# Antibody contacts on an archaeal ferredoxin

A glutamate stands on a helix of our target, a ferredoxin from a Candidatus Woesearchaeota archaeon. It and an aspartate one turn away form an acidic patch, bordered by small hydrophobic residues and by loops bearing isoleucine and proline.

Target sequence: MTEHEHEAVQQPVQGQKPEHKEESAPVAGKRYKVIFERPGCIGAAACAAVAPQFWEIVSDGKADLTGAKRLQNNEIHELEIDEKDLAVMKDAAEACPVTVIHIEDKKTGKRII

Starting antibody Fv, heavy and light variable domains: VH: QVQLTESGPGLVAPSQSLSITCTVSGFSDTDHRVHWVRQPPGKGLEWLVVILYSGSAFYNSALKSRLSISKDNSKSQVFLKMNSLQTDDTAMYYCARDSHLLYWGQGTTLTVSS VL: DIELTQSPATLSVTPGDSVSLSCRASQSIYKVLHWYQQKSHESPRLLIKYASELESGIPSRFSGSGSGTDFTLSINSVETEDFGMYFCQQNLTLSLTFGGGTKLEIK

Predicted complex (target, then binder):
């Protein structure tokens, strides 16, 4: 894709709060945490095909996780989800050919995928 | 130990529909997807469809209009339907598991003939 | 759709020979390429995953290499049980494809 570069350059965010795109609200009580390692994304779009409510391929050719907290200068996306979304998010993680989507069970502390 | 077993009608007339079942025993904690793949006699492998953990499905684009897939988790079964059969749909039909197709059933033969 | 082209279509060899089978993708698939063996009247068996990772239980005379568009399966010192069909397969996208196959046969 092209030079849709606007946003990868949100680096001057010196504050504690990324300014970014919208912060994802902190969510207490949701059992699962989705972790997306964006630098490894090759833009295969399987995640967006499987779970378009959560994943979108954006102008730099990589995926964004909708509603996620964006950490480390947009390199890590984290989103907490509850049980009703686990199946579809697990599908997206399984479909990723480069294994950059992970899910942790916060109750047990274990990596599901 | 994951095992897959296909079952189907064997012989079907042209223009009718195929219904075949994959029964899955054993369980993989990390990948639950099931694929269907067919192989005409003496020819190569043709991927047909995958059904994912949640029930979402993705089809071979050339065959999409004739295929549907579903599953029944309580019976550990995956069902493939193919409409408007023709003689060139004659093939061995396999179900297989995982993204890199580690586990395969033994296949079930479909013959489409009048 | 991503096309996979295997060559040669048939390879006739004597046991003990070393051989290489080619698979070429119509666009980059990175290393998301897998190799299968199919013997007569059997289901396919996974040999190599992700271009070069040998599957558990597969003899070390099998190896894979390549990335992007050009991939190779190598068999060092072919044994009689190695004769059969070999297929490559990509799953970079949810529309999986197989190559047309290479038949390895005894000369």
């Amino acid at each position: 894709m092209t030079e849709h570069e606007h946003e990868a350059v949100q680096q001057p965010v010196q504050g504690q709060k990324p300014e970014h795109k919208e912060e994802s609200a902190p969510v207490a009580g949701k059992r699962y945490k989705v972790i997306f390692e964006r630098p490894g994304c090759i833009g295969a779009a399987a995640c967006a095909a499987v779970a378009p409510q959560f994943w979108e391929i954006v102008s730099d050719g990589k995926a964004d996780l909708t509603g996620a907290k964006r950490l480390q200068n947009n390199e890590i996306h984290e989103l907490e989800i509850d049980e009703k979304d686990l199946a579809v998010m697990k599908d997206a993680a399984e479909a990723c050919p480069v294994t950059v989507i992970h899910i942790e069970d916060k109750k047990t502390g274990k990596r599901i995928i | 130990q994951v095992q897959l077993t296909e079952s189907g009608p064997g012989l079907v007339a042209p223009s009718q529909s195929l219904s075949i079942t994959c029964t899955v025993s054993g369980f993989s904690d990390t990948d639950h997807r099931v694929h269907w793949v067919r192989q005409p006699p003496g020819k190569g492998l043709e991927w047909l469809v995958v059904i994912l953990y949640s029930g979402s499905a993705f089809y071979n684009s050339a065959l999409k209009s004739r295929l549907s897939i579903s599953k029944d988790n309580s019976k550990s079964q995956v069902f493939l339907k193919m409409n408007s059969l023709q003689t060139d749909d004659t093939a061995m039909y396999y179900c297989a598991r995982d993204s890199h197709l580690l586990y395969w059933g033994q296949g079930t033969t479909l013959t489409v003939s009048s | 759709d991503i096309e996979l082209t295997q060559s040669p279509a048939t390879l006739s060899v004597t046991p003990g020979d070393s051989v290489s089978l080619s698979c070429r993708a119509s666009q980059s698939i990175y290393k998301v390429l897998h190799w299968y063996q199919q013997k007569s009247h059997e289901s396919p068996r996974l040999l190599i995953k992700y271009a070069s990772e040998l599957e558990s239980g597969i003899p070390s005379r099998f190896s894979g290499s390549g990335s992007g568009t050009d991939f190779t399966l190598s068999i060092n010192s072919v044994e009689t049980e190695d004769f059969g069909m070999y297929f490559c397969q990509q799953n970079l996208t949810l529309s999986l494809t197989f190559g047309g196959g290479t038949k390895l046969e005894i000369k």

Numbering runs sequentially along each chain, with no antibody scheme. All structures and binding effects here come from computation, not measurement. Each mutant is built on the best design so far, the incumbent, and compared with it.

## Heavy Y53L and S54N

With heavy Y53L and S54N in place, the binder is predicted to fall far short of the incumbent. Both original CDR-H2 residues pack against target A87 and hydrogen-bond to D91 through their backbones, and the serine adds a side-chain bond. The mutant has no reliable pose, and neither mutation can be singled out.

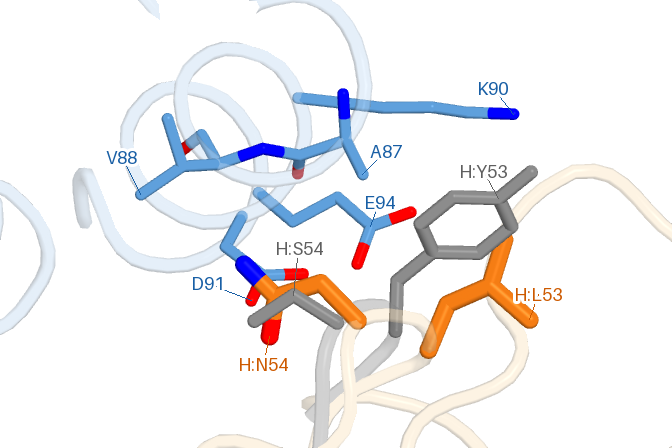
Heavy Y53L and S54N on the earlier pose near target A87, D91 and E94, with old side chains gray, new ones orange and target residues blue. Dashes in these pictures mark polar contacts in a single prediction; the discussion ignores those that don't recur across predictions.

## Heavy D29T

Heavy D29T is computed to be highly unfavorable for binding. The aspartate has no lasting target contact, yet the mutant cannot be placed with confidence. Contacts do not explain this; D29 may support the shape of CDR-H1.

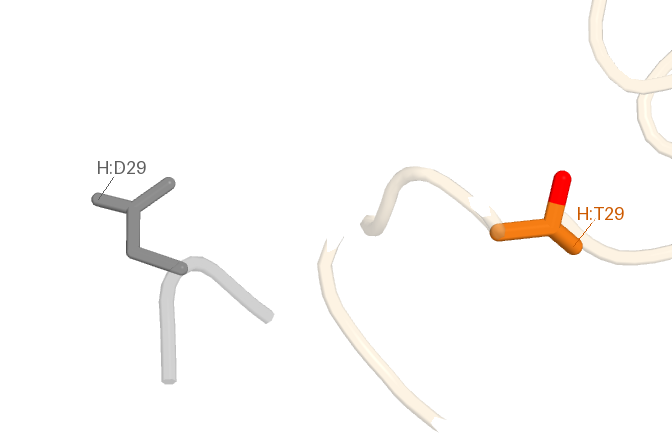
Heavy D29T on the earlier pose, with no target residue close enough to draw.

## Heavy G55K

For heavy G55K, predicted binding is on par with the incumbent's. Neither residue engages the target steadily, so the added charge apparently finds no partner. Glycine stays.

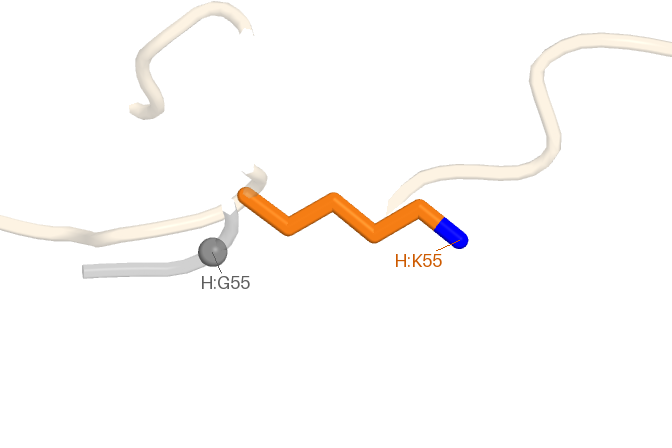
Heavy G55K, with no target residue in drawing range.

## Light L92F

Light L92F greatly improves modelled target engagement and becomes the incumbent. Leucine rests on target P97, whereas the larger ring reaches I42 and A44. Heavy H32 also gains hydrogen bonds to target E94, so the benefit may extend beyond local packing.

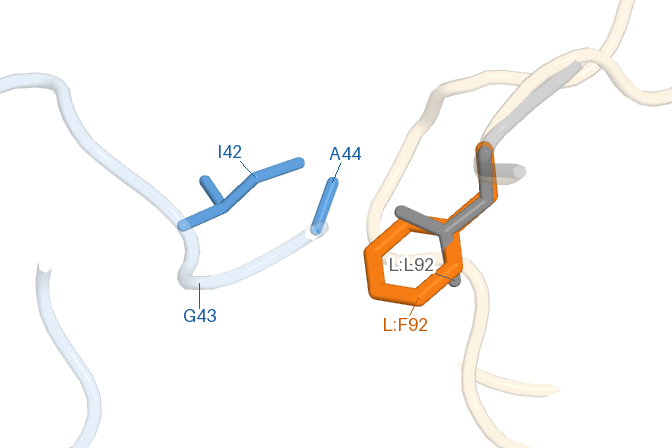
Light L92F beside target I42, G43 and A44, with the old binder laid onto the new pose.

## Heavy T30W and S56A

Carrying heavy T30W and S56A, the binder is expected to underperform the incumbent badly. Position 30 trades target I113 for I112, while position 56 still only grazes D91. The pose moves and heavy H32 loses its backbone bond to target E94. The bulky indole may be responsible, but it is not tested alone.

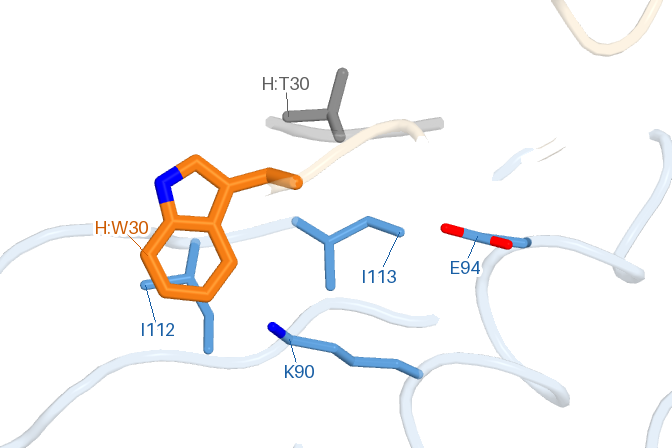
Heavy T30W with target K90, E94, I112 and I113.

## Heavy R33W and light N91R

Heavy R33W with light N91R is favorable for predicted binding, and both are kept. Heavy R33 packs on target E94 and bonds to its backbone; tryptophan spreads across D91, E94 and A95 and hydrogen-bonds to D91. Light N91 only brushes target P97, whereas arginine bonds to the backbone of E94 and A95. Carbonyls exposed at a helix end suit such a donor.

In the shifted pose, heavy Y53 packs on target D91 and E94. Heavy S99 replaces H32 as a bonding partner for E94, and heavy D31 no longer sits near that like charge. The mutations share the credit.

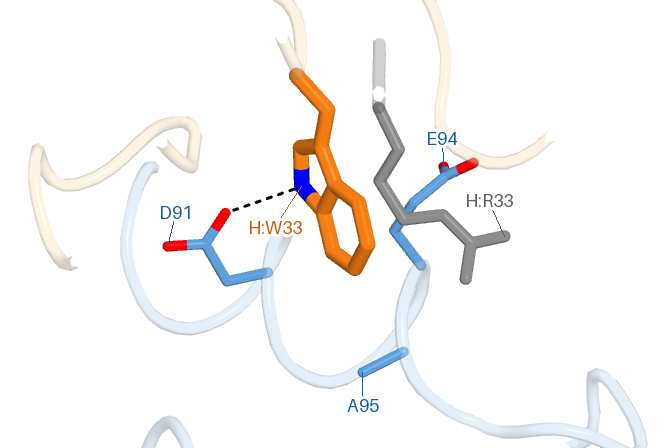
Heavy R33W with target D91, E94 and A95.

## Heavy W33K and S54R

The heavy W33K and S54R mutant has far weaker predicted binding than the incumbent. Lysine retains only target E94, and arginine packs on D91 without serine's side-chain bond. The pose changes: light Y50 and R91 gain bonds to the target backbone, but heavy Y53 loses packing and heavy S99 its bond to E94. Positive charge evidently does not guarantee a fit to this acidic patch.

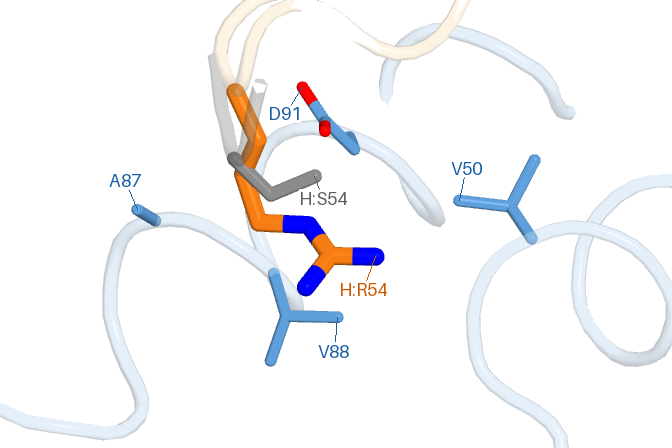
Heavy S54R with target V50, A87, V88 and D91.

## Light Y50F and L94I

Light Y50F with L94I leaves computed engagement about the same, and neither is kept. Position 50 touches the target's P97 loop only faintly either way. In a shifted pose, isoleucine adds target A46 and V50 to leucine's contact with A95, without evident net benefit.

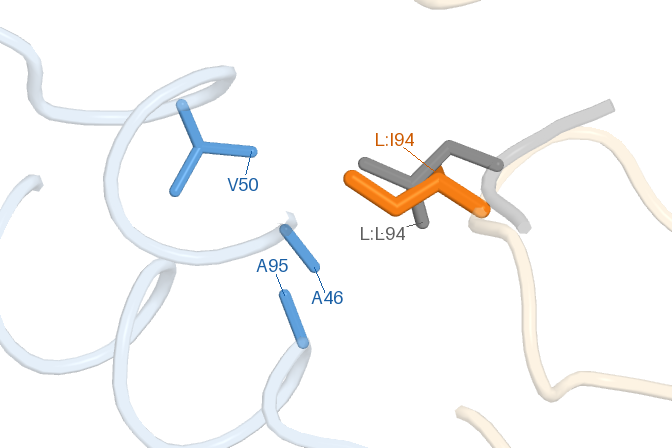
Light L94I with target A46, V50 and A95.

## Heavy D31Y

With heavy D31Y, the binder is predicted to match the incumbent, which stays. Neither side chain holds a target contact in this background. The pose moves, and heavy W33 and Y53 give up some packing at no apparent cost.

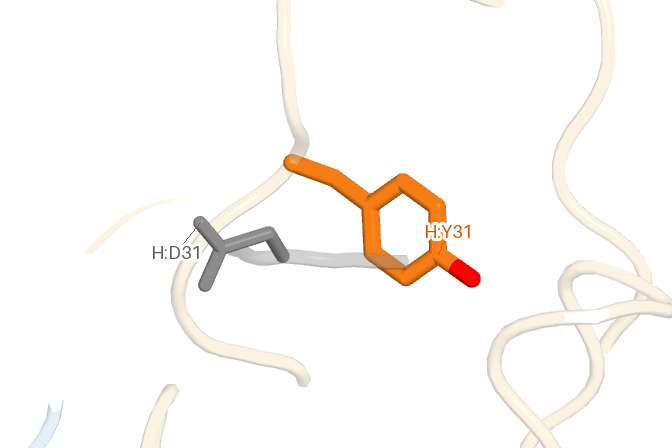
Heavy D31Y, with the old binder laid onto the new pose and no target residue near enough to draw.

## Heavy L52K and light R91W

Heavy L52K with light R91W is strongly unfavorable for modelled binding. Lysine keeps target D91 but loses hydrophobic V50, and tryptophan forfeits arginine's backbone bonds. As the pose shifts, light L94 leaves target A95 and heavy D98 nears the like charge of E94. Either mutation could contribute.

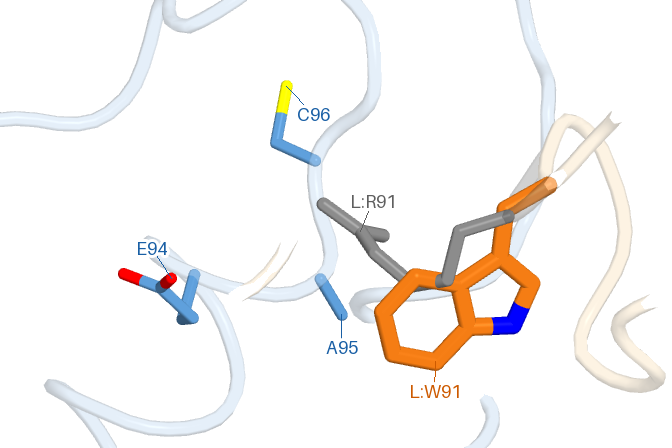
Light R91W with target E94, A95 and C96.

## Light Y50V and L94I

For light Y50V with L94I, expected binding is level with the incumbent's, so neither is adopted. Valine drops tyrosine's faint contacts, isoleucine adds target A46, and the altered pose gives heavy S99 a backbone bond to target E94. Both light positions seem tolerant.

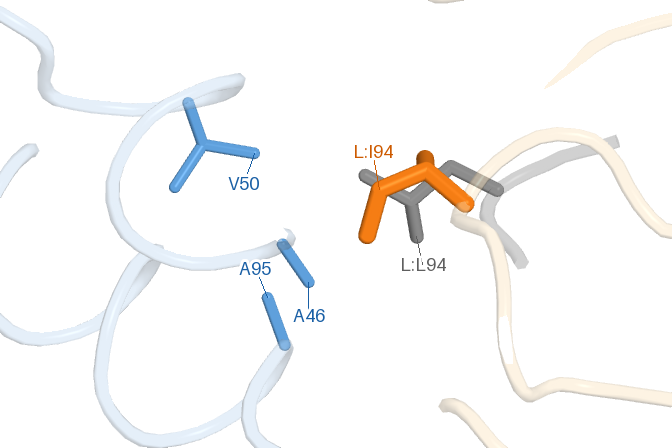
Light L94I beside target A46, V50 and A95.

## Heavy S54E and light Y50V

Heavy S54E with light Y50V sharply reduces predicted engagement. Glutamate loses serine's side-chain bond to target D91 and brings negative charge toward it. Valine again makes no steady contact. The pose shifts, with light L94 gaining target A46 and light F92 losing P97. Since Y50V was tolerated alongside L94I, S54E is the likelier cause.

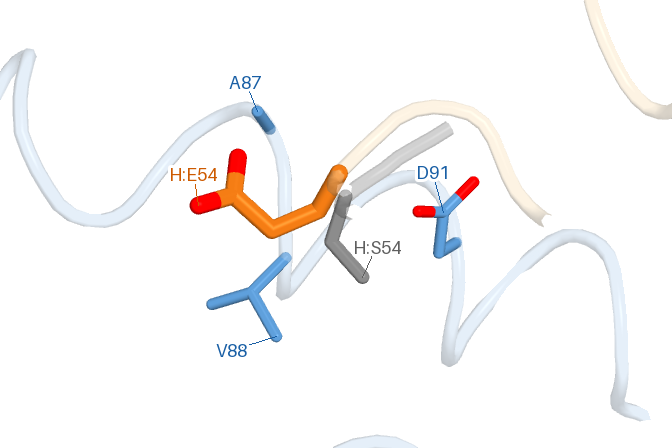
Heavy S54E near target A87, V88 and D91, with the old binder laid onto the new pose.

## Light Y30S

With light Y30S, the binder is expected to underperform the incumbent. Tyrosine packs against target I42 and V98, while serine hardly reaches I42. Lost hydrophobic cover is the likely cost.

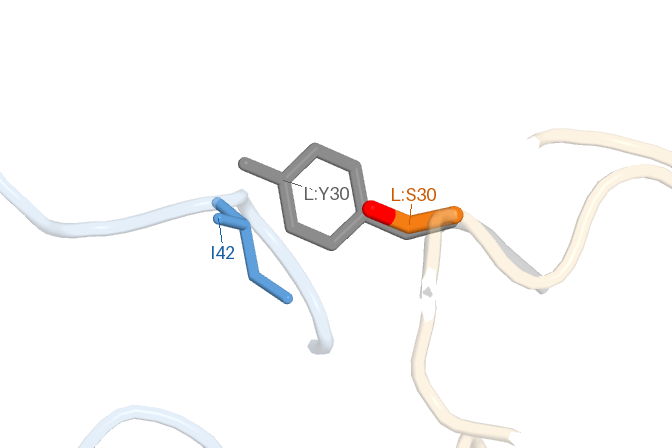
Light Y30S near target I42, with the old binder laid onto the new pose.

## Heavy S99T and light F92L

Heavy S99T with light F92L is favorable for computed binding, giving a new incumbent. Threonine gives up serine's bond to target E94. The restored leucine touches only A44, where phenylalanine had also covered target I42 and P97.

The pose shifts, taking light Y30 off target V98 and bringing heavy D98 near E94, but heavy H100 now bonds to the backbone of target A93 and E94. Those bonds may outweigh the losses. Neither mutation is isolated, though the earlier advantage of phenylalanine appears to depend on context.

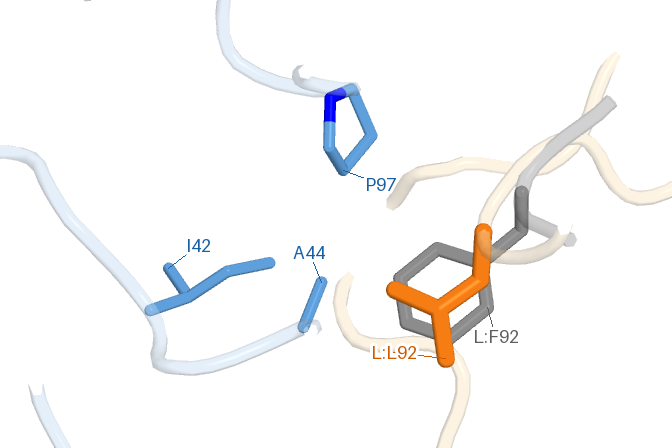
Light F92L with target I42, A44 and P97.

## Light R91W

Light R91W alone gives weaker predicted binding than the incumbent. The bonds from position 91 to the backbone of target E94 and A95 vanish, and in the shifted pose heavy H100 loses its bonds to A93 and E94. New contacts from heavy S54 and T99 do not compensate. Arginine may therefore position its neighbors as well as grip the target.

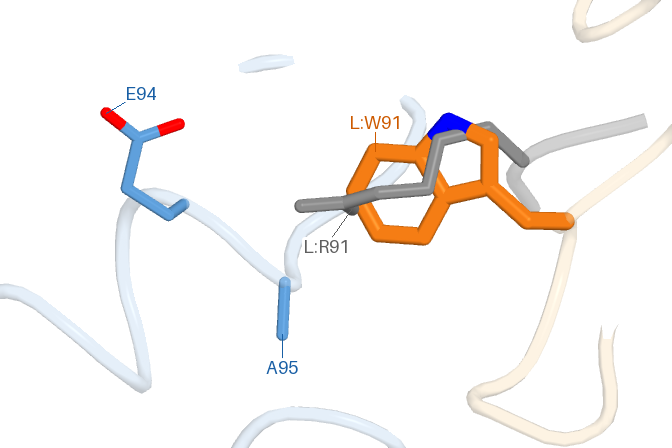
Light R91W near target E94 and A95, with the old binder laid onto the new pose.

## Light Y30I

Light Y30I reduces modelled engagement and is discarded. In this incumbent, tyrosine both packs on target I42 and bonds to its backbone. Isoleucine keeps only the packing, suggesting that hydrophobicity alone is insufficient.

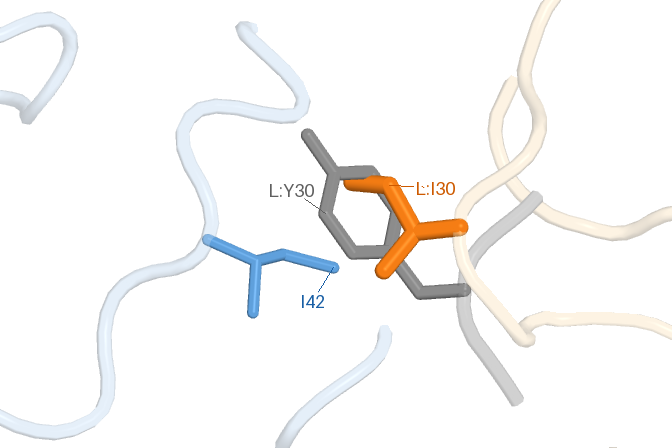
Light Y30I with target I42.

## Light Y30R

With light Y30R, the binder is predicted to trail the incumbent. Arginine keeps both kinds of contact with target I42, so contacts alone do not explain the loss. A rigid aromatic ring may fit here better than a flexible, charged chain.

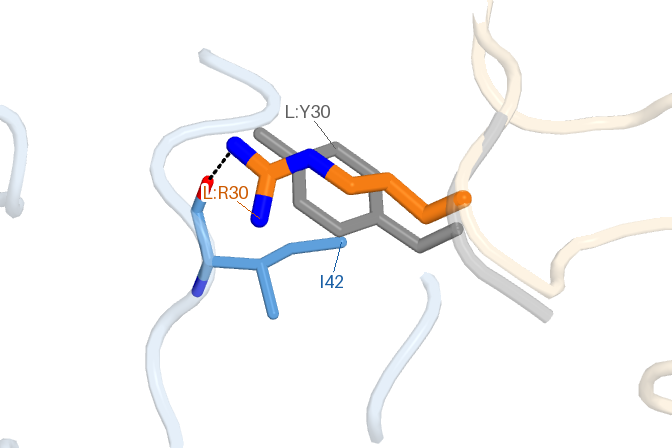
Light Y30R with target I42.

## What the target wants

The best design carries heavy R33W, heavy S99T and light N91R, with light 92 back at leucine. Its interface is modelled with confidence, and its predicted binding is far stronger than at the start.

Final sequences: VH: QVQLTESGPGLVAPSQSLSITCTVSGFSDTDHWVHWVRQPPGKGLEWLVVILYSGSAFYNSALKSRLSISKDNSKSQVFLKMNSLQTDDTAMYYCARDTHLLYWGQGTTLTVSS VL: DIELTQSPATLSVTPGDSVSLSCRASQSIYKVLHWYQQKSHESPRLLIKYASELESGIPSRFSGSGSGTDFTLSINSVETEDFGMYFCQQRLTLSLTFGGGTKLEIK

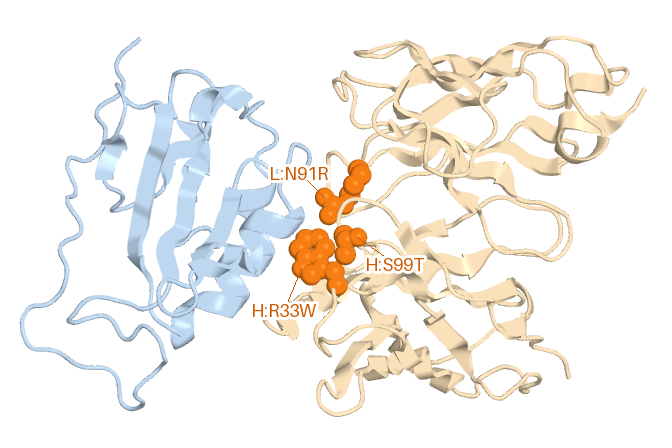
The final complex, target pale blue and binder pale orange, with side chains that differ from the start as orange spheres.

The predictions favor a binder that combines packing and hydrogen bonding along the target's D91–A95 stretch. Heavy W33 and Y53 supply aromatic faces with polar groups, and heavy S54 offers a small hydroxyl to target D91. Light R91 and heavy H100 bond to the backbone at the helix end, with H100 seated there after the paired change that introduces heavy T99.

Around this center, the models favor hydrophobic cover: heavy L52 and F58 and light L94 on target V50, light V32 on P97, and light L92 on A44. At target I42, light Y30 outperforms serine, isoleucine and arginine. Heavy 31 and 55 and light 50 and 94 tolerate the substitutions tried.

The predictions argue against tryptophan at light 91 and threonine at heavy 29. Less certainly, because these mutations come in pairs, they disfavor larger residues at heavy 54, tryptophan at heavy 30, and lysine at heavy 33 or 52. On this acidic site, well-placed hydrogen bonds appear to matter more than added positive charge.